# A nanobody against a Sphingobacterium JAB domain protein

The starting design is a 126-residue nanobody modeled against a JAB domain-containing protein from Sphingobacterium. All structures and effects on binding described here are computed estimates that have not been tested by experiment.

Target sequence: MENYYELNEIKVSYKPAFNLTERPLVNSSAKIAKLLRDIWDDDTIQLFETFKVIFLNAQIKILGVMDIGLGGTDSTPVDVRRIFSTALLCNSVNIILSHNHPSGNLQPSNADRLITSRIIEAGELLNIKVLDHIIITENGYLSFSDEGFM

Starting nanobody: QVQLVESGGGLVQAGDSLRLSCAASGRTKGILVVAWFRQAPGKEREFVAAIQLLVGDTYYADSVRGRFTISKDNAKNTVNLRMNSLKSEDTAIYYCAANKQFNVFEVFLPEIYNYWGQGTQVTVSS

Folding the sequences together gives this model.
Amino acid sequence: MENYYELNEIKVSYKPAFNLTERPLVNSSAKIAKLLRDIWDDDTIQLFETFKVIFLNAQIKILGVMDIGLGGTDSTPVDVRRIFSTALLCNSVNIILSHNHPSGNLQPSNADRLITSRIIEAGELLNIKVLDHIIITENGYLSFSDEGFM
Amino acid sequence: QVQLVESGGGLVQAGDSLRLSCAASGRTKGILVVAWFRQAPGKEREFVAAIQLLVGDTYYADSVRGRFTISKDNAKNTVNLRMNSLKSEDTAIYYCAANKQFNVFEVFLPEIYNYWGQGTQVTVSS
Repeated sequence: MENYYELNEIKVSYKPAFNLTERPLVNSSAKIAKLLRDIWDDDTIQLFETFKVIFLNAQIKILGVMDIGLGGTDSTPVDVRRIFSTALLCNSVNIILSHNHPSGNLQPSNADRLITSRIIEAGELLNIKVLDHIIITENGYLSFSDEGFM
Repeated sequence: QVQLVESGGGLVQAGDSLRLSCAASGRTKGILVVAWFRQAPGKEREFVAAIQLLVGDTYYADSVRGRFTISKDNAKNTVNLRMNSLKSEDTAIYYCAANKQFNVFEVFLPEIYNYWGQGTQVTVSS
């Protein structure tokens, strides 16, 4: 007789073996923007939007940088669940949001403002602080925090 | 695209040291992490070490901690794996892998790496 009711088991563990060195200086919007421009793909920054999240620990050391699903030709909703599941798994308590505007226009859209507000609200519930949202272009940047959008 | 080329493999005796190098070419801007994986015959591919290129943070499998060192050589623009105190258990094909995103939870997983080299054989004899 086959066992038709075998139960699946899910175990969650996190045992990273890593040595963190001296942290990058991500304590200002200008330094964050320079880091983002240094890693952003020159070939696509003017072609389509990409949303990146920087995951940070309490000492503002980088725990990860991930692209969150705005590739292609259309605006795609940011996957808030993936942002926070990754943050929780990495023991991140600070995050930085970023995306590019291919047009070069630095002003946040209404959609940018709404998704930022949603992510901040989810972070408040989880005690994960959104430190900033950086819009980056070929030649400039805008910080939501510096400009009072958050 | 990104192409990765490993070099430095070979036959050595237990206790010897060996240095592997990984060179990247093509559209390499935005690579954030480079890792070494290894695969012995009949075994699954296993994580060896990784380096995060923004600030140089390093990650090691427990089996190699203290013996292997991953580093970036800025003069040659390569990522190197220095393997000291080699054991017969270190015999494997060593692969260089890279990605344009990472996080510390998944850095050990081969599934997050989009770019792979063809591998270089390391053989450690008794």

Residues are numbered sequentially along each chain, without an antibody numbering scheme. The nanobody's CDR3 runs along the target strand from L63 to D67 and reaches a helix carrying T86, L89 and C90. CDR1 meets the target between R37 and D43, while CDR2 lies against L35 and a stretch near the N-terminus. Each mutant is made from, and compared with, the best design so far, called the parent.

## The ends of CDR3

With Q101N in CDR3, predicted affinity decreases sharply. The parent's glutamine rests against target M66 and D67 and hydrogen-bonds to the D67 backbone. Asparagine has the same amide on a chain one carbon shorter, so it may lack the necessary reach. The mutant yields no reliable pose in which to check this, and the parent stays.

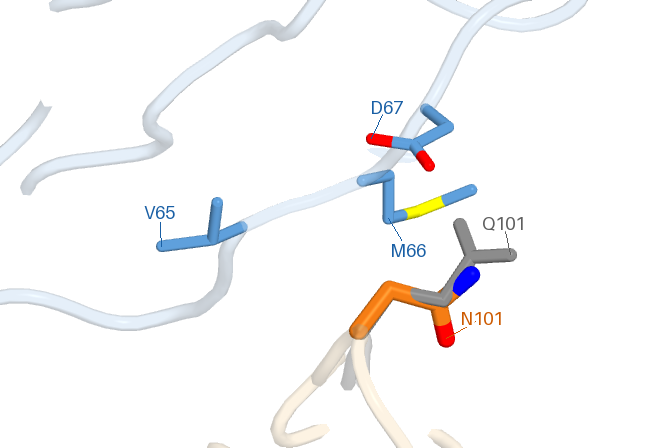
Q101N overlaid on the parent's pose near target V65, M66 and D67, with the old side chain in gray, the new one in orange and target residues in blue. Here and below, any dashes link polar atoms that lie close in one sampled model; the text counts only contacts that most of the models share.

F108Y, toward the other end of CDR3, is predicted to bind more weakly. Phenylalanine packs against target P16, whereas tyrosine only grazes S13. Binder F105 picks up a contact with S13, but N103 loses target M66. The added hydroxyl seems to disturb a nonpolar contact without finding a good partner, and F108 remains.

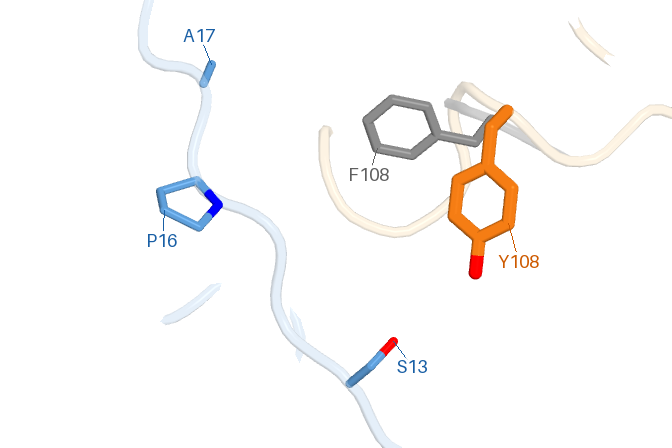
F108Y beside target S13, P16 and A17.

## CDR1 and the acidic loop

The CDR1 replacement R27K is superior by the score. Arginine both packs against target D43 and forms a salt bridge with it, while lysine keeps only the salt bridge. A positive charge suits this acidic loop, where binder K29 already pairs with D42, but the contacts do not explain why lysine does better. R27K enters the parent.

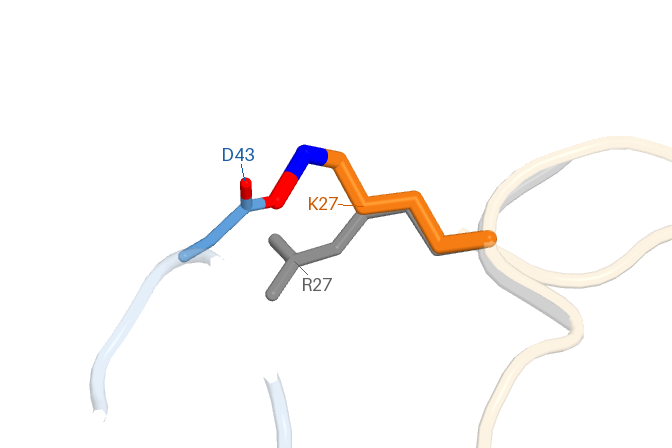
R27K at target D43, with the previous binder overlaid on the new pose.

## Along the target strand

Predicted affinity increases with F102Y in CDR3. Both rings lie against target L63 and G64, and both residues make a backbone-to-backbone hydrogen bond with V65. Glycine has no side chain, which can leave room for a flat ring to settle against a strand.

The contacts that change are in CDR2: binder D57 switches its salt bridge from target R23 to K61, and Y59 comes to rest on P16. The gain may therefore be indirect, as no new bond to the hydroxyl accounts for it. The parent now carries R27K/F102Y.

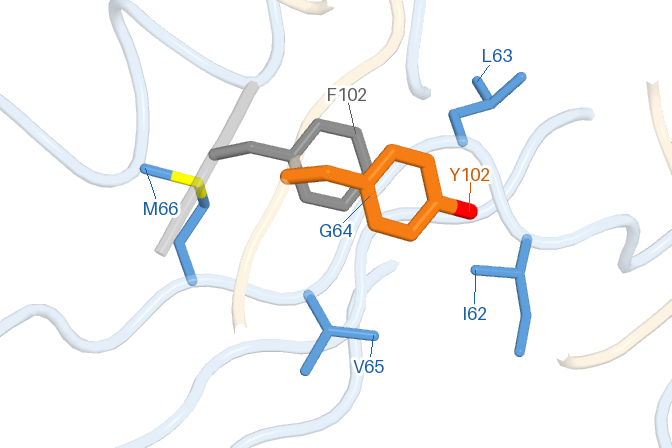
F102Y along the target segment from I62 to M66.

Q101N, made again in this new background, is far inferior by the score. Glutamine here packs against target M66 and hydrogen-bonds to the D67 backbone. Asparagine preserves the hydrogen bond, but its packing moves from M66 to D67, and binder Y59 leaves P16. The hydrogen bond alone is apparently not enough, so Q101 stays.

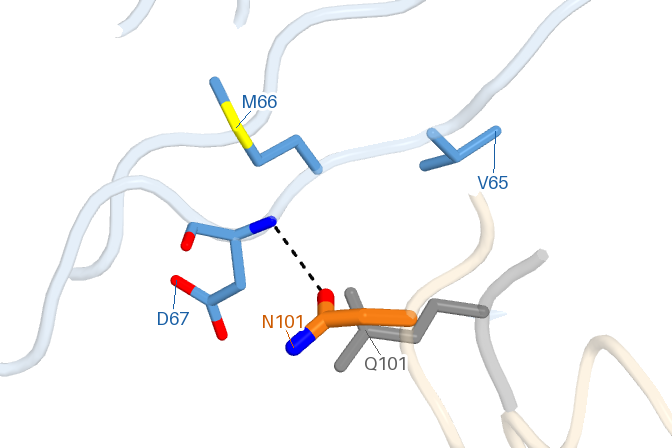
Q101N in the R27K/F102Y background, near target V65, M66 and D67.

L32M in CDR1 is predicted to bind much more weakly. The parent's leucine touches both target I39, on a helix, and V65, on the strand. Methionine is also hydrophobic, but longer, unbranched and more flexible, and it may fill this space less well. The mutant's placement is too uncertain to assign new contacts, and leucine is retained.

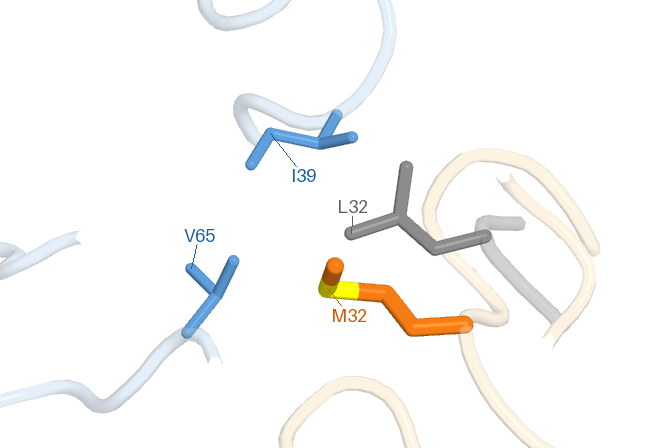
L32M next to target I39 and V65.

## CDR2 and the N-terminal stretch

Y59F in CDR2 decreases predicted affinity. Without its hydroxyl, the ring moves from target P16 to F18. Binder D57 gains packing on L20 and a hydrogen bond to the T21 backbone, and F108 meets K15, but the salt bridge from D57 to target K61 is lost. The new contacts apparently fail to make up for the old arrangement, and the parent keeps Y59.

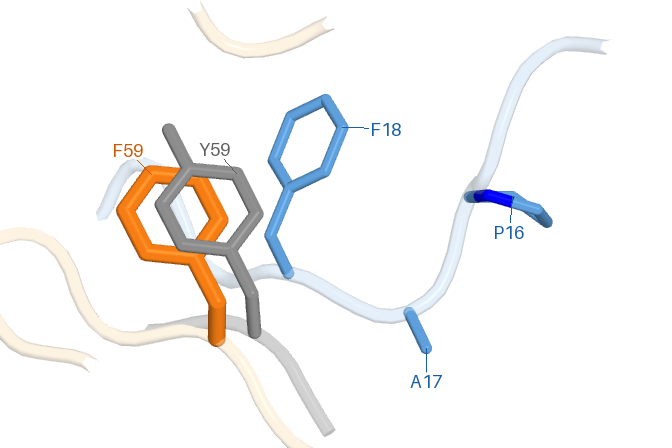
Y59F near target P16, A17 and F18.

## CDR3 against the strand

For Q101S, the decrease in predicted affinity is large. Serine still hydrogen-bonds to the backbone of target D67, but it gives up the packing on M66, and the pose shifts. Binder D57 finds new contacts with Y14 and A17, while Y59 loses P16 and N103 loses T86 and C90. As with asparagine, a shorter side chain seems unable to support the parent's fit. The replacement is dropped.

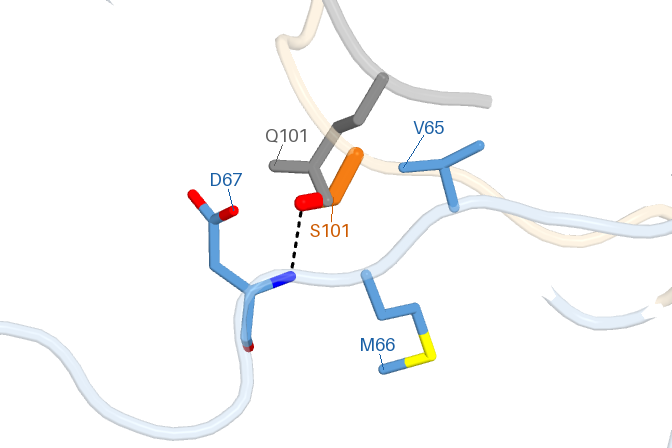
Q101S beside target V65, M66 and D67.

Q101E also falls far below the parent by the score. Glutamate has glutamine's length and packs against target M66 and D67, but it loses the hydrogen bond to the backbone and puts a negative charge near that of D67. Binder F105 gains C90, while N103 loses T86 and Y59 loses P16.

Taken together, these replacements suggest that position 101 needs both length and a neutral group able to donate a hydrogen bond. Glutamine supplies both and remains.

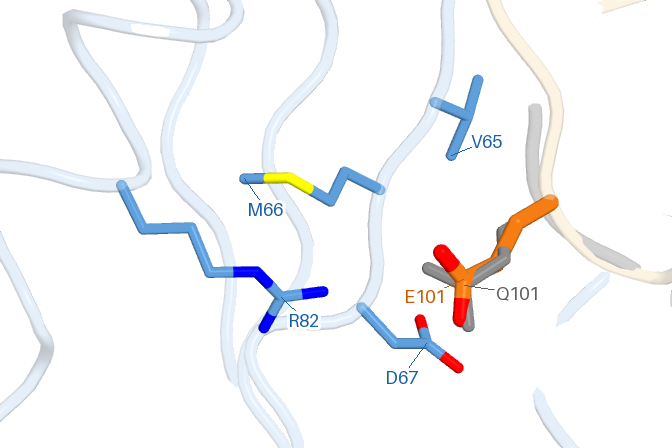
Q101E with target V65, M66, D67 and R82.

Y102I is predicted to bind far more weakly than the parent. Tyrosine covers target L63 and G64 while its backbone pairs with V65. Isoleucine branches close to the backbone and has no flat face, which could spoil that fit. No dependable pose emerges for the mutant, so this explanation is tentative. Y102 stays.

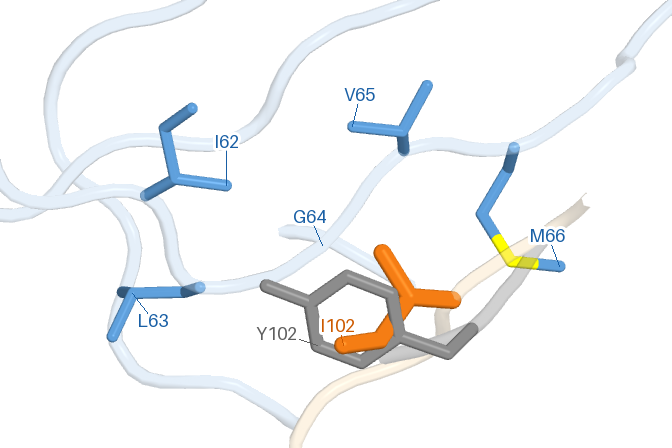
Y102I overlaid on the parent's pose along target I62 to M66.

## CDR2 and the loop before the strand

With V55E in CDR2, predicted affinity increases. Valine sits against target E22, R23 and P24. In the mutant the pose shifts, and glutamate packs against L25 and I62, forms a salt bridge with K61 and hydrogen-bonds to the I62 backbone. Binder Y59 loses its contact with P16.

A longer side chain with a polar tip appears to suit this site, since its carbons can touch hydrophobic residues while its end reaches polar partners. The parent becomes R27K/F102Y/V55E.

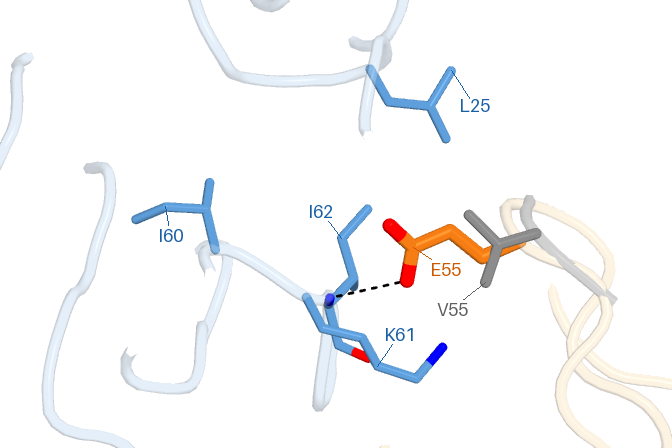
V55E near target L25, I60, K61 and I62, with the previous binder overlaid on the new pose.

T58V, also in CDR2, leaves predicted affinity about the same. In the current parent, threonine has no persistent contact with the target. The similarly shaped valine packs against target K15 and forms a backbone-to-backbone hydrogen bond with it. Added contacts do not always improve a prediction, and T58 is kept.

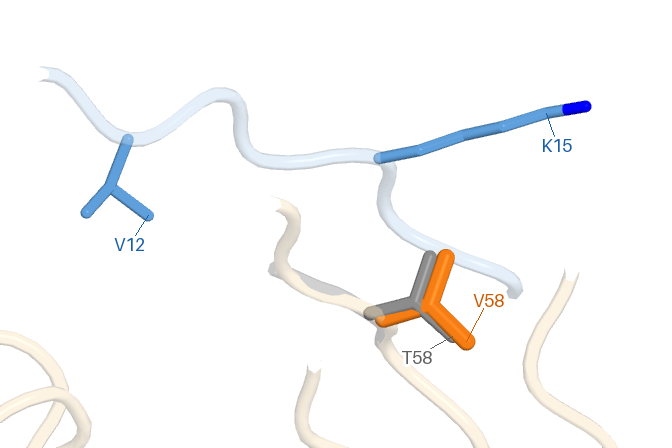
T58V near target V12 and K15.

E55Q is comparable to the parent by the score. Glutamine gives up the salt bridge with target K61 and the contact with L25, but packs against K61 and I62 and keeps the hydrogen bond to the I62 backbone. Binder Y102 gains its own hydrogen bond to that backbone, while L54 loses I62.

The charge at position 55 thus looks dispensable. The advantage over valine may come from what glutamate and glutamine share, their reach to I62 and its backbone. E55 remains in the parent.

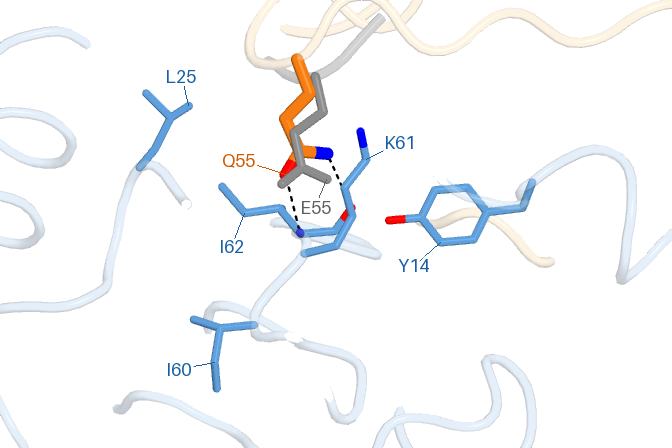
E55Q among target Y14, L25, I60, K61 and I62.

## The middle of CDR3

Y102D brings a steep decrease in predicted affinity. Aspartate keeps the backbone pairing with target V65 and the contact with G64, but no longer covers L63. Next door, binder N103 loses M66 and T86. Further away, E55 trades its salt bridge with K61 for one with R23, K27 packs on D43 and Y59 meets V12.

A small, charged side chain is probably a poor cover for this nonpolar patch. The poor results for both aspartate and isoleucine point to a preference for an aromatic ring, and Y102 is retained.

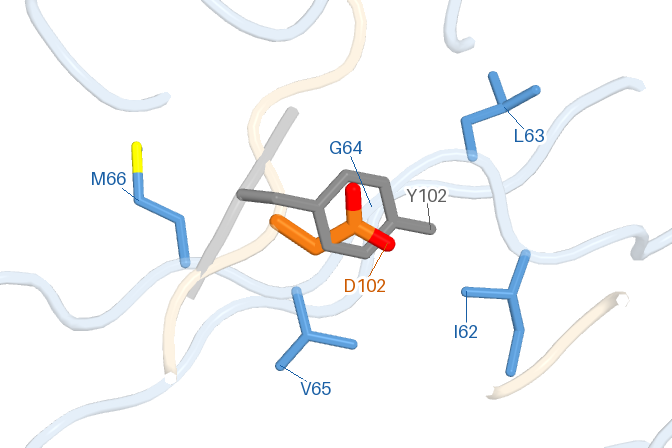
Y102D along target I62 to M66.

Predicted affinity is essentially unchanged by E106D. Glutamate only brushes target M66, and the shorter aspartate makes no lasting contact. This position probably contributes little to the interface, and the parent keeps E106.

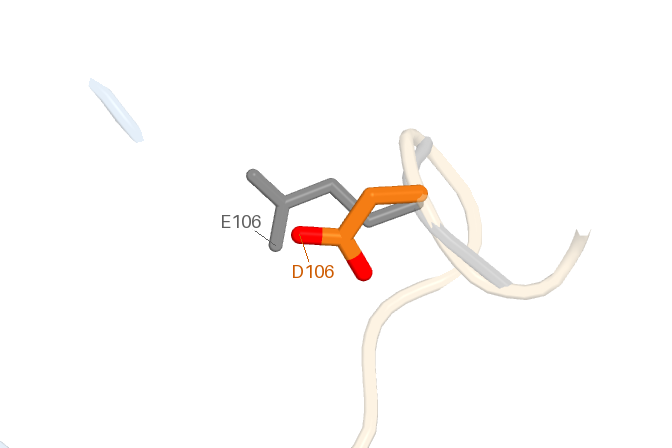
E106D with the previous binder overlaid on the new pose and no target residue near enough to draw.

## CDR2 and the hydrophobic patch

The CDR2 replacement L54P is predicted to bind much more weakly. Leucine lies against target L35 and I62, whereas proline holds no stable contact, and the neighboring binder E55 loses its salt bridge with K61. Proline's short ring probably cannot span the patch and may also distort the loop. It is not carried forward.

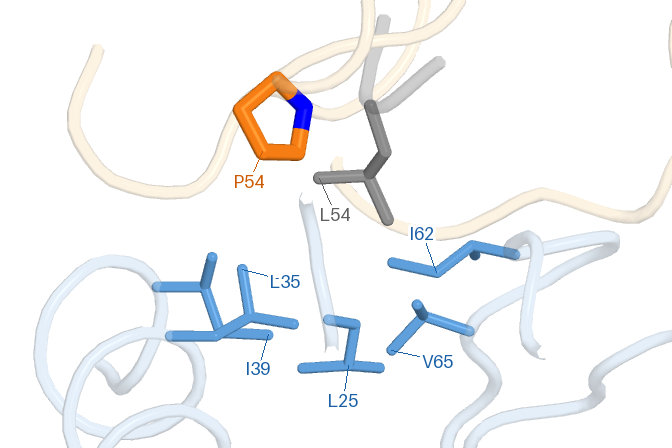
L54P near target L25, L35, I39, I62 and V65.

L54Q is likewise far inferior by the score. Glutamine still touches target L35 but loses I62. Binder Y102 gains a contact with I62, while N103 loses M66 and C90. An amide seems ill suited to these hydrophobic surroundings, and neither it nor proline bridges L35 and I62 as leucine does. L54 stays.

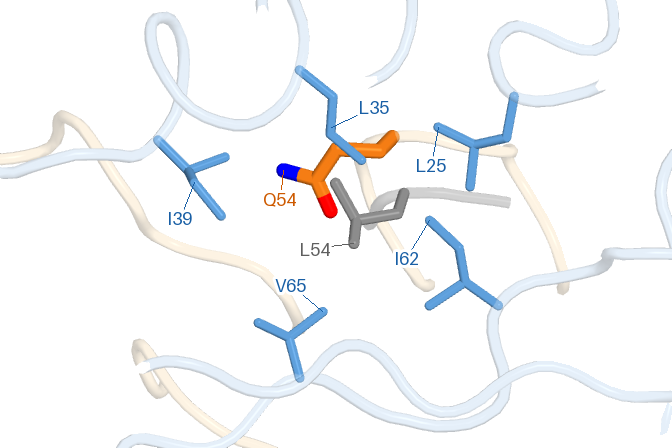
L54Q near target L25, L35, I39, I62 and V65.

## The resulting design

The best design overall is R27K/V55E/F102Y. It is far superior to the starting nanobody by the score, and its interface is predicted with confidence.

Final nanobody: QVQLVESGGGLVQAGDSLRLSCAASGKTKGILVVAWFRQAPGKEREFVAAIQLLEGDTYYADSVRGRFTISKDNAKNTVNLRMNSLKSEDTAIYYCAANKQYNVFEVFLPEIYNYWGQGTQVTVSS

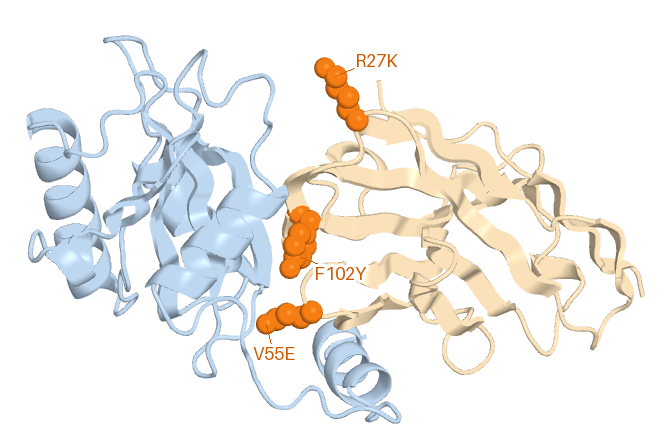
The final complex, with the target in pale blue, the binder in pale orange and the side chains that differ from the start as orange spheres.

## What this target wants from a binder

The predictions favor a CDR3 that pairs with the target strand, through backbone hydrogen bonds from binder position 102 to V65 and from 104 to L63. They prefer glutamine at 101, reaching M66 and the D67 backbone, and an aromatic ring at 102 over L63 and G64, with tyrosine ahead of phenylalanine. Binder N103, V104 and F105 extend the interface to target T86, L89 and C90, though no replacements test them.

Around this core, the models favor leucine at binder position 32, against target I39 and V65, and at 54, against L35 and I62. Position 55 does well with glutamate or glutamine reaching the I62 backbone. Positive side chains at 27 and 29 pair with target D43 and D42, with lysine preferred to arginine at 27.

The predictions argue most strongly against shorter or acidic residues at 101, isoleucine or aspartate at 102, methionine at 32, and proline or glutamine at 54. They also favor keeping Y59 and F108, while the conservative replacements at 58 and 106 make little difference.